Interviewer: How does a protein grip a surface where greasy side chains lie beside an arginine and a glycine-rich loop that offers mostly backbone? That is the problem at this site on fumarate hydratase from Euryarchaeota, and the binder is a nanobody.

The target sequence: MAVKLETPLSADDVLKLKAGDRVILSGVVYTARDLAHKRFLTQGFPFNPEGAVIYHCGPLVKDMRVVSAGPTTSARMNPYLDFIFSKGIRAVIGKGGMNPEPFKGRAVYFAFPGGAGSLASEFVKRIRRAYWEDLGMADAVWELEVEEMPLIVGIDARGRSLFI

The starting nanobody: QVQLVESGGGLVQPGGSLRLSCAASGFIFSLVDMYWVRQAPGKGPEWLSHMSFFTGSKKYTDSVKGRFTISRDNAKNTLYLQMNSLKPDDTAVYYCVADVFYLPERYYWGQGTQVTVSS

Modelled complex:
């Protein structure tokens, strides 16, 4: 049975989750890749980070509509995890494994499992706004509204991980 | 390590039925998409059917739709293919395939089981 969650996430929302749990997520997520994370370190967040969910994704956007929104490899964002969680980010969405230690006591990693016929863009309902478009389309921060996005808890707040 | 072992193949007459099983181990069976794939002699692989682990939705290629049924039993870590109204053109080696999204290889194949449909 899937846990239904809505952003922004509270501490209780994430602390109750266990690796392997099925989640259906609705609300706002923020895309961010390498360059956006580097800018978080020097300039902070262009959005309120408290309870926020970052989606490791460089979407393809045309006319303010998402054409493609599959996740990117999350491990590249490992160096930034302690910083973003210290600022109130409660979850990241991506693919592949990540370092479990930064998640302990404060955050979870959601994996988008994908598979045949399942596209992440199907769950993106609209772009609410964009930040830092000077970084390029893929590295801009896109504020996306998602509806009933199916996710698996890949790493929970106890540091347990599905990934080797 | 991931293991997929198919069974239930054999010789059957046209119009007959067979039920294939795929016993799985080495991964969390309830968290993976599963497929049946067949390969006839001298032909490329044909992806017959898919079952989503998240929704339970089932998909079939046109050549088997209405005749074959994919199912799974998560408690037994077993995938099934019920094959009815078998035709000589269904003769092939049948493979179970798992999409294990949290492992590096992702796609894992069994060794296959032979199905022969002949008078």
């Amino acid at each position: 049975m899937a846990v239904k969650l809505e952003t922004p996430l509270s501490a209780d929302d994430v602390l109750k989750l266990k690796a392997g749990d099925r989640v259906i997520l609705s609300g706002v997520v923020y895309t961010a890749r390498d360059l956006a994370h580097k800018r978080f370190l020097t300039q902070g967040f262009p959005f309120n980070p408290e309870g926020a969910v970052i989606y490791h994704c460089g979407p393809l956007v045309k006319d303010m509509r998402v054409v493609s929104a599959g996740p990117t490899t999350s491990a590249r964002m490992n160096p930034y995890l302690d910083f973003i969680f210290s600022k109130g980010i409660r979850a990241v969405i991506g693919k592949g494994g990540m370092n479990p230690e930064p998640f302990k006591g404060r955050a979870v990693y959601f994996a988008f499992p994908g598979g045949a016929g399942s596209l992440a863009s199907e769950f993106v309902k609209r772009i609410r706004r964009a930040y830092w478009e000077d970084l390029g389309m893929a590295d801009a921060v896109w504020e996306l509204e998602v509806e009933e996005m199916p996710l698996i808890v890949g790493i929970d707040a106890r540091g347990r991980s599905l990934f080797i | 390590q991931v293991q997929l072992v198919e069974s239930g193949g054999g010789l059957v007459q046209p119009g007959g039925s067979l039920r294939l099983s795929c016993a799985a181990s080495g991964f969390i069976f309830s968290l993976v998409d599963m497929y049946w794939v067949r390969q006839a002699p001298g032909k490329g692989p044909e992806w017959l059917s898919h079952m989503s682990f998240f929704t339970g939705s089932k998909k079939y290629t046109d050549s088997v739709k209405g005749r074959f049924t994919i199912s799974r039993d998560n408690a037994k870590n077993t995938l099934y293919l019920q094959m009815n109204s078998l035709k000589p053109d269904d003769t092939a080696v049948y493979y179970c395939v798992a999409d294990v999204f949290y492992l590096p290889e992702r796609y894992y194949w069994g060794q296959g089981t032979q199905v022969t449909v002949s008078s």

Designer: All the structures and effects on binding here are computed predictions, with no laboratory measurement behind them. Numbering runs sequentially along each chain, without an antibody scheme. Substitutions fall in the nanobody's binding loops, CDR1 to CDR3, and each step builds on the best design so far and is compared with it.

Interviewer: The first step is R106H. In CDR3, Arg106 hydrogen-bonds to the backbone of the target's Pro113.

Designer: That is predicted to weaken binding greatly, and the nanobody has no reliable placement on the target. Histidine is shorter and stiffer than arginine, so it probably cannot reach that backbone.

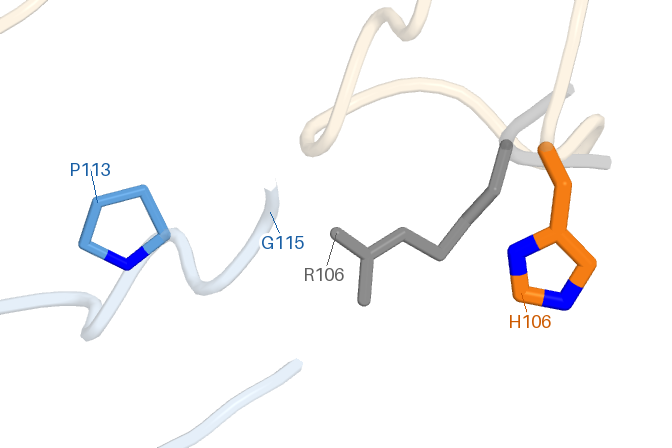
R106H near the target's Pro113 and Gly115, with the old side chain gray, the new one orange and target residues blue. Dashes in these pictures mark polar contacts in a single prediction; the text counts only contacts that most of the models share.

Interviewer: What about R106K, at the same hydrogen bond?

Designer: It is predicted to be harmful. Lys106 makes no lasting contact, although the nanobody's Phe101 gains one with the target's Leu162. Positive charge alone seems insufficient; the reach and shape of arginine's guanidinium group may be what counts.

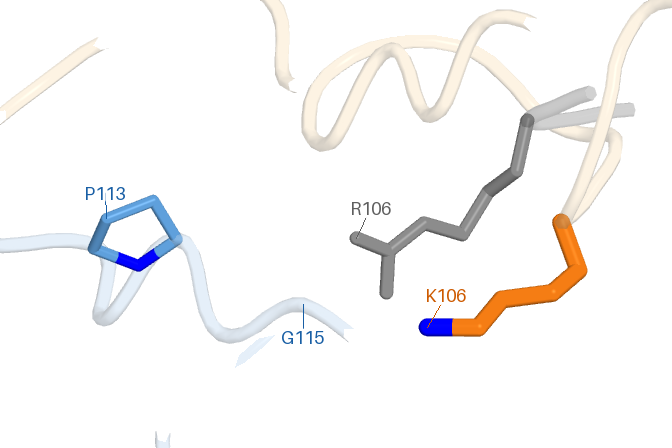
R106K beside the target's Pro113 and Gly115.

Interviewer: Next is F54Y+F101L. Phe54 in CDR2 lies against the target's Arg22, Ile24, Pro150, Leu151 and Ile152, and Phe101 against its Ala111, Pro113 and Ile152.

Designer: The pair is predicted to be very harmful, leaving the binding arrangement uncertain. Tyrosine may bring a hydroxyl into greasy surroundings, and leucine may cover too little surface, but this step cannot separate them.

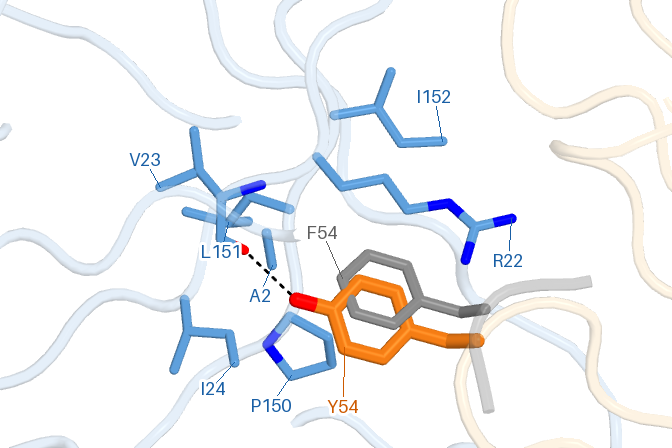
F54Y with target residues including Arg22, Ile24, Pro150 and Ile152.

Interviewer: And F53V? The nanobody's Phe53 rests on the target's Pro113 and Ile152, with a backbone hydrogen bond to its Arg22.

Designer: Binding is predicted to weaken, and no dependable placement emerges. Valine is short and branched, so it probably gives up the ring's contacts while offering nothing in exchange.

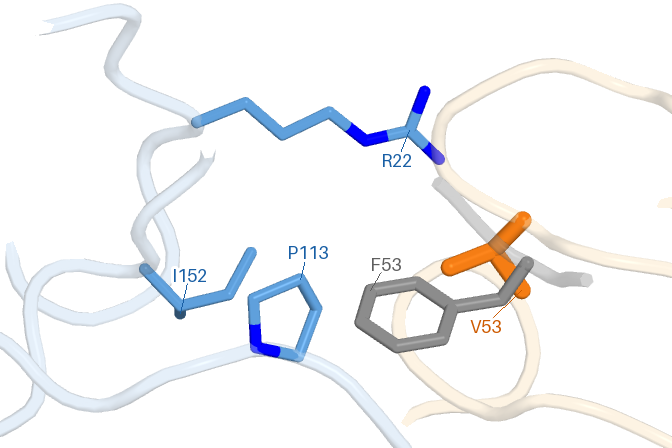
F53V near the target's Arg22, Pro113 and Ile152.

Interviewer: Then comes S30V+R106I. Ser30 in CDR1 has a backbone hydrogen bond to the target's Arg22, and Arg106 has its bond to the target's Pro113.

Designer: Together they are predicted to weaken binding sharply, with the docking left unresolved. Isoleucine's side chain cannot donate a hydrogen bond, which could be explanation enough. Valine's own effect is unknown.

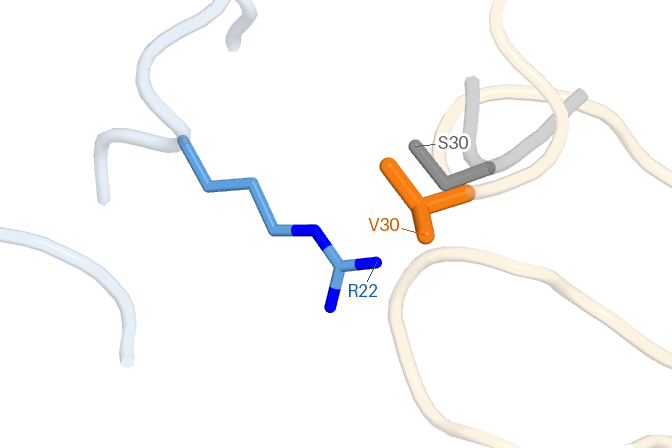
S30V beside the target's Arg22.

Interviewer: How does F53Q fare, replacing the ring that meets the target's Pro113 and Ile152?

Designer: It is predicted to be harmless, with no real gain either. Gln53 loses those contacts, keeps the backbone bond to the target's Arg22 and adds a side-chain bond to it. The nanobody's Phe54 also picks up the target's Ala2. Polar bonding apparently compensates for lost packing, an exchange valine cannot make. The starting design remains the best design so far.

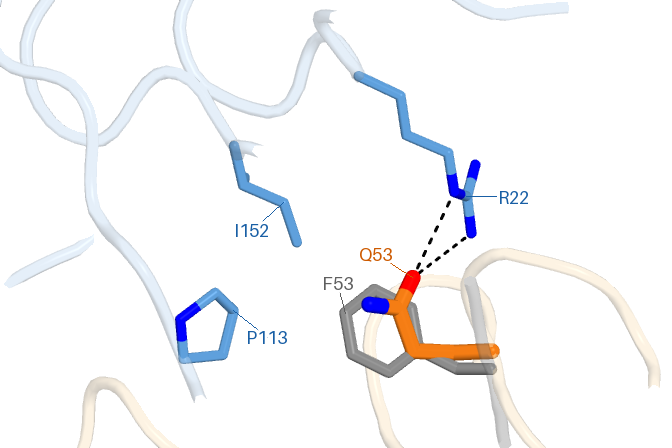
F53Q among the target's Arg22, Pro113 and Ile152.

Interviewer: What about L103P? Leu103 is in CDR3 and has no consistent contact with the target.

Designer: The substitution is predicted to be severely harmful, and the complex becomes uncertain. Lost contacts don't explain that. Proline restricts the backbone and removes its amide hydrogen, so it may distort the loop carrying the nanobody's Phe101 and Tyr102.

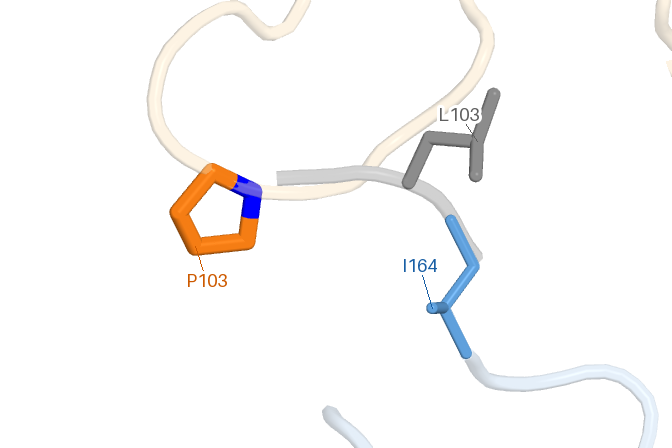
L103P, laid onto the earlier design's pose, near the target's Ile164.

Interviewer: The next step is D33S+E105P. Asp33 in CDR1 only grazes the target's Gly114 and Gly115, while Glu105 in CDR3 has no regular partner there.

Designer: This is predicted to strengthen binding, and both substitutions carry forward in the best design so far. Neither new residue holds a contact, so the contacts give no explanation. Serine may spare the cost of burying a carboxylate beside the target's loop, or proline may steady CDR3. Neither can be credited individually.

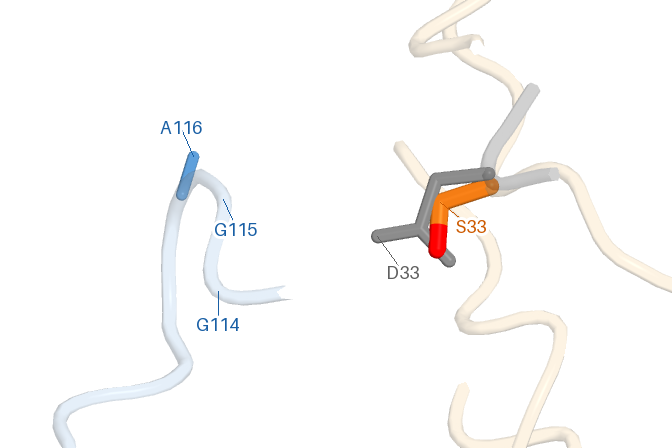
D33S near the target's Gly114, Gly115 and Ala116.

Interviewer: And G56N, at a CDR2 glycine that doesn't engage the target?

Designer: The predicted effect is neutral, so it isn't kept. Asn56 finds no partner either, and the nanobody's Tyr35 loses its packing against the target's Ala116. Position 56 probably lies too far out to contribute directly.

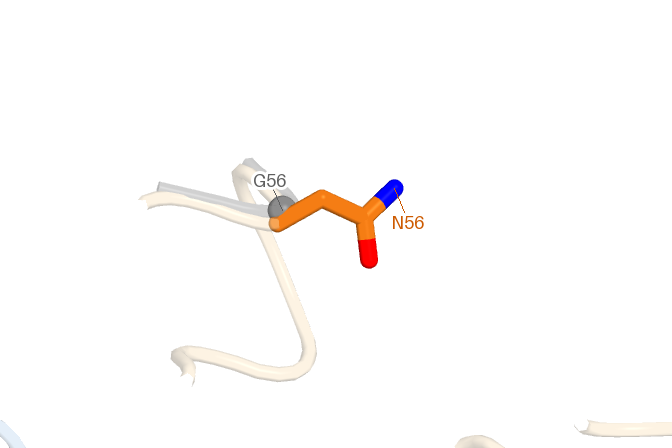
G56N, with no target residue close enough to be drawn.

Interviewer: Now F101L by itself, where the ring covers the target's Ala111, Pro113 and Ile152.

Designer: It is predicted to be very harmful, with no trustworthy binding arrangement. Leucine is hydrophobic too, so greasiness alone seems inadequate. A broad, flat ring probably fits against the target's proline better than a branched chain does.

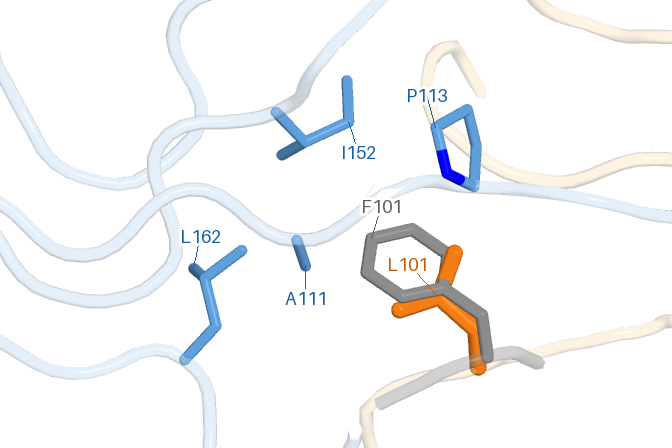
F101L with the target's Ala111, Pro113, Ile152 and Leu162.

Interviewer: What happens with I28W+F101L? Alongside the same Phe101 change, it replaces Ile28 in CDR1, which just brushes the target's Leu162.

Designer: Binding is predicted to weaken greatly, and the nanobody's position is unsettled. Leu101 alone does comparable damage, so tryptophan provides no evident rescue. That says little about tryptophan on its own.

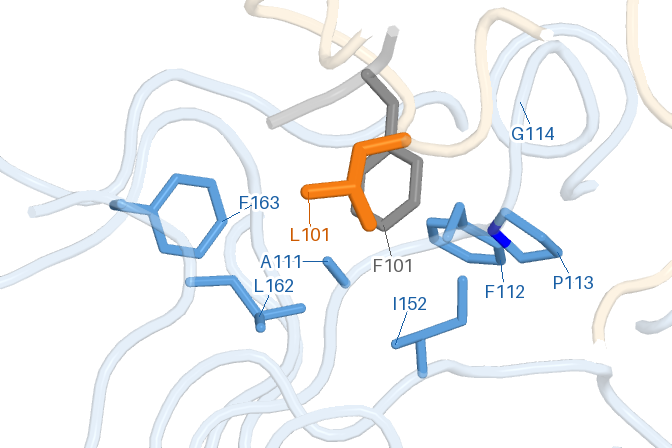
F101L amid target residues including Ala111, Pro113, Ile152 and Phe163.

Interviewer: What does R106Q do to the arginine's link with the backbone of the target's Pro113?

Designer: A large weakening of binding is predicted, without a clear docking arrangement. Glutamine can donate hydrogen bonds, but it is shorter and uncharged. Along with histidine and lysine, it suggests that being a donor is not enough here.

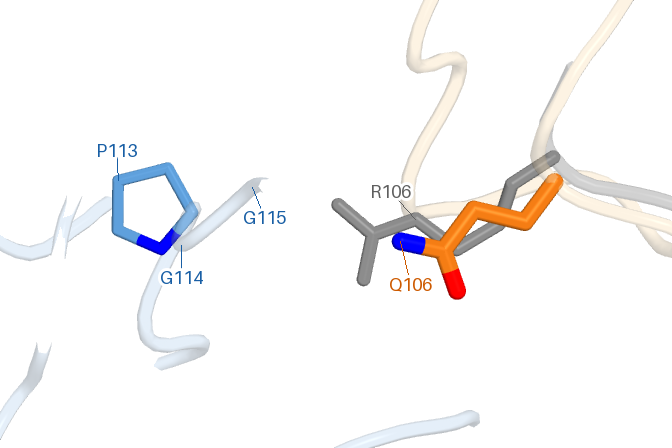
R106Q beside the target's Pro113, Gly114 and Gly115.

Interviewer: Next, F54M. Phe54 occupies the target's patch around Ile24, Pro150 and Ile152, next to Arg22.

Designer: This is predicted to be highly harmful, and the placement becomes unreliable. Methionine is nonpolar but narrow and flexible, so it probably cannot span that patch as a rigid ring does.

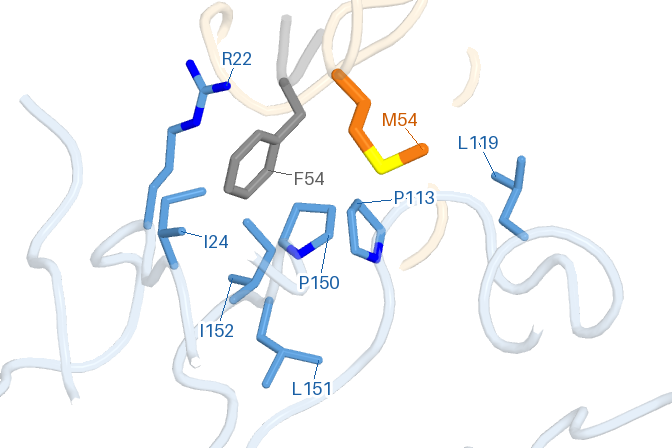
F54M with target residues including Arg22, Ile24, Pro150 and Ile152.

Interviewer: And Y102H? Tyr102 in CDR3 leans against the target's Leu162 and Phe163.

Designer: It is predicted to weaken binding substantially, leaving no well-defined complex. Histidine retains a ring, but a smaller, more polar one, which likely suits those hydrophobic neighbors poorly.

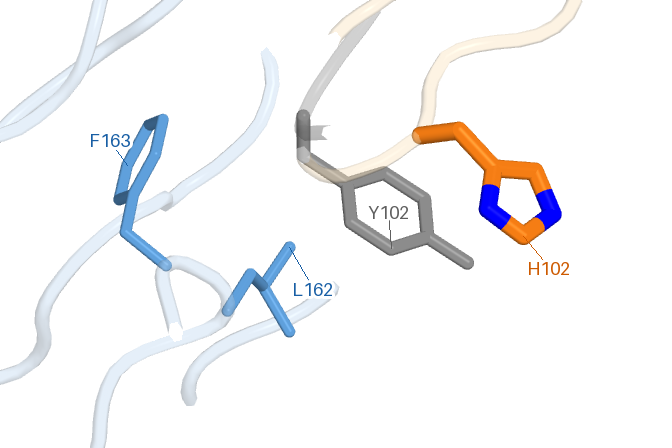
Y102H near the target's Leu162 and Phe163.

Interviewer: Then F53I+F101M, changing two nanobody rings that both touch the target's Pro113 and Ile152.

Designer: The combination is predicted to be very harmful, and how it would dock is unclear. Both replacements are hydrophobic, but they may leave that shared surface poorly covered. Neither substitution's share can be isolated.

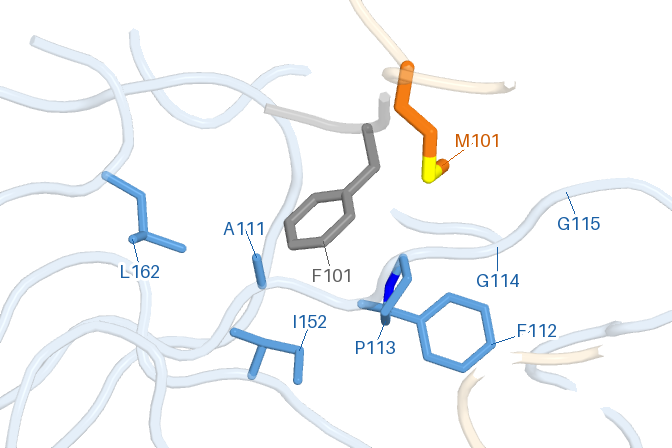
F101M, laid onto the earlier design's pose, near the target's Ala111, Pro113 and Ile152.

Interviewer: What about F101E, at the ring's contact with the target's Ala111, Pro113 and Ile152?

Designer: The prediction is a steep weakening of binding, with no credible placement. Glutamate removes the ring, as leucine does, and would also put a charge against nonpolar groups, where shedding its water is costly.

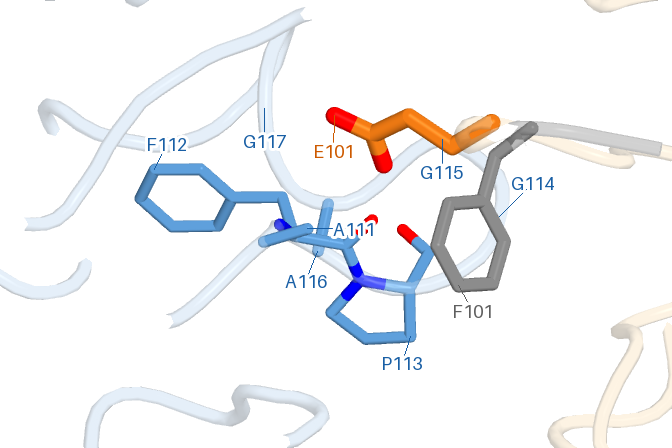
F101E with target residues including Ala111, Pro113 and Gly114.

Interviewer: Next is S52N. Ser52 in CDR2 has no persistent contact with the target.

Designer: It is predicted to be very helpful, and joins D33S+E105P in the best design so far. Asn52 sits against the target's Ala116 and hydrogen-bonds to its backbone, while the nanobody's Phe54 gains a backbone bond to the target's Arg22. The longer amide side chain apparently bridges a gap that serine cannot, and may help seat CDR2.

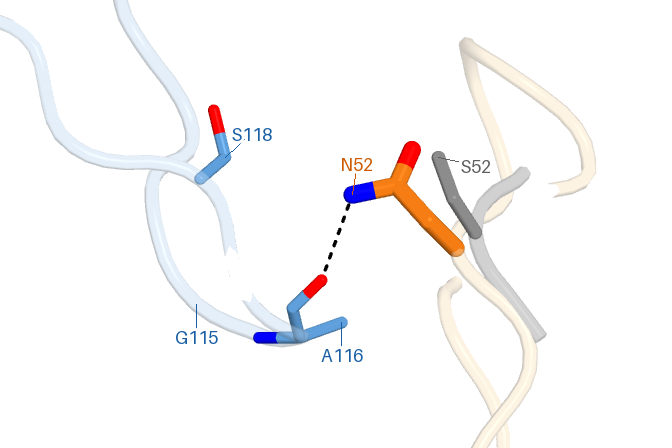
S52N near the target's Gly115, Ala116 and Ser118.

Interviewer: And L31G+Y102F? Leu31 in CDR1 contacts the target's Leu162, and Tyr102 contacts both that residue and the target's Phe163.

Designer: They are predicted to weaken binding greatly, with the complex left in doubt. Glycine removes a hydrophobic side chain and may loosen CDR1, while phenylalanine removes a hydroxyl. Either could matter, so this doesn't show that the hydroxyl is required.

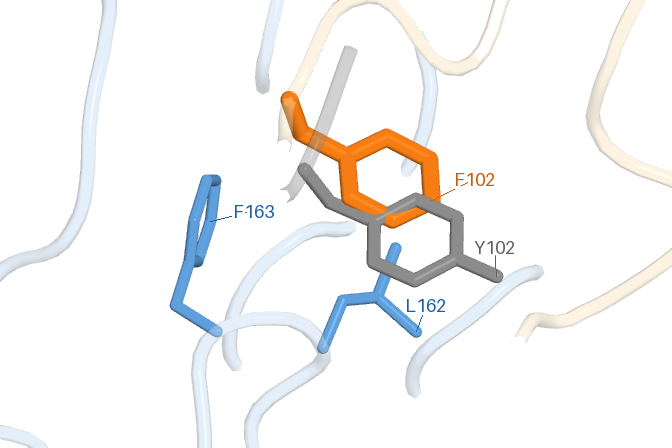
Y102F beside the target's Leu162 and Phe163.

Interviewer: Which design comes out best overall?

Designer: The one with D33S+S52N+E105P. It is predicted to bind far more strongly than the start, though confidence in its modelled interface is only moderate.

Its sequence: QVQLVESGGGLVQPGGSLRLSCAASGFIFSLVSMYWVRQAPGKGPEWLSHMNFFTGSKKYTDSVKGRFTISRDNAKNTLYLQMNSLKPDDTAVYYCVADVFYLPPRYYWGQGTQVTVSS

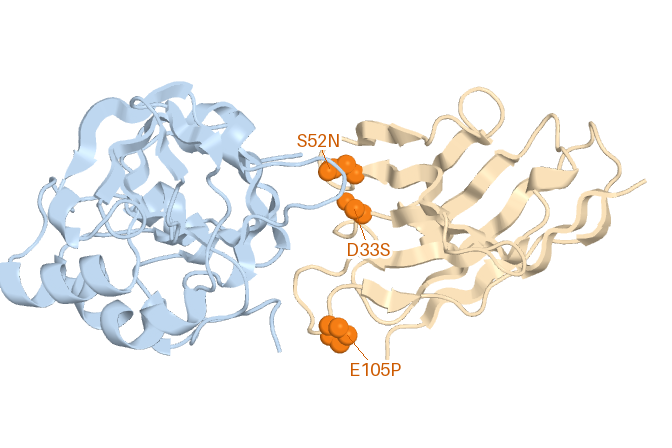
The whole final complex, with the target pale blue, the nanobody pale orange and side chains that differ from the start as orange spheres.

Interviewer: So what does this target want from a binder?

Designer: The predictions favor aromatic rings on its hydrophobic surfaces: Phe54 over the target's Ile24, Pro150 and Ile152, Phe101 over its Ala111, Pro113 and Ile152, and Tyr102 against its Leu162 and Phe163. The nanobody's Leu31 and Leu103 add contacts with the target's Leu162 and Ile164, respectively.

Along the glycine-rich loop, they favor side chains that reach backbone. The nanobody's Arg106 bonds to the target's Pro113, while its Asn52, Tyr35 and His50 bond to the target's Ala116. The backbones of nanobody residues 30, 53 and 54 engage the target's Arg22, and position 53 accepts either phenylalanine or glutamine. Ser33 and Pro105 are favored as a pair.

The predictions argue against replacing Arg106, even with lysine, and against giving up the rings at 54 and 101, even for other hydrophobic side chains. They also disfavor valine at 53, histidine at 102 and proline at 103.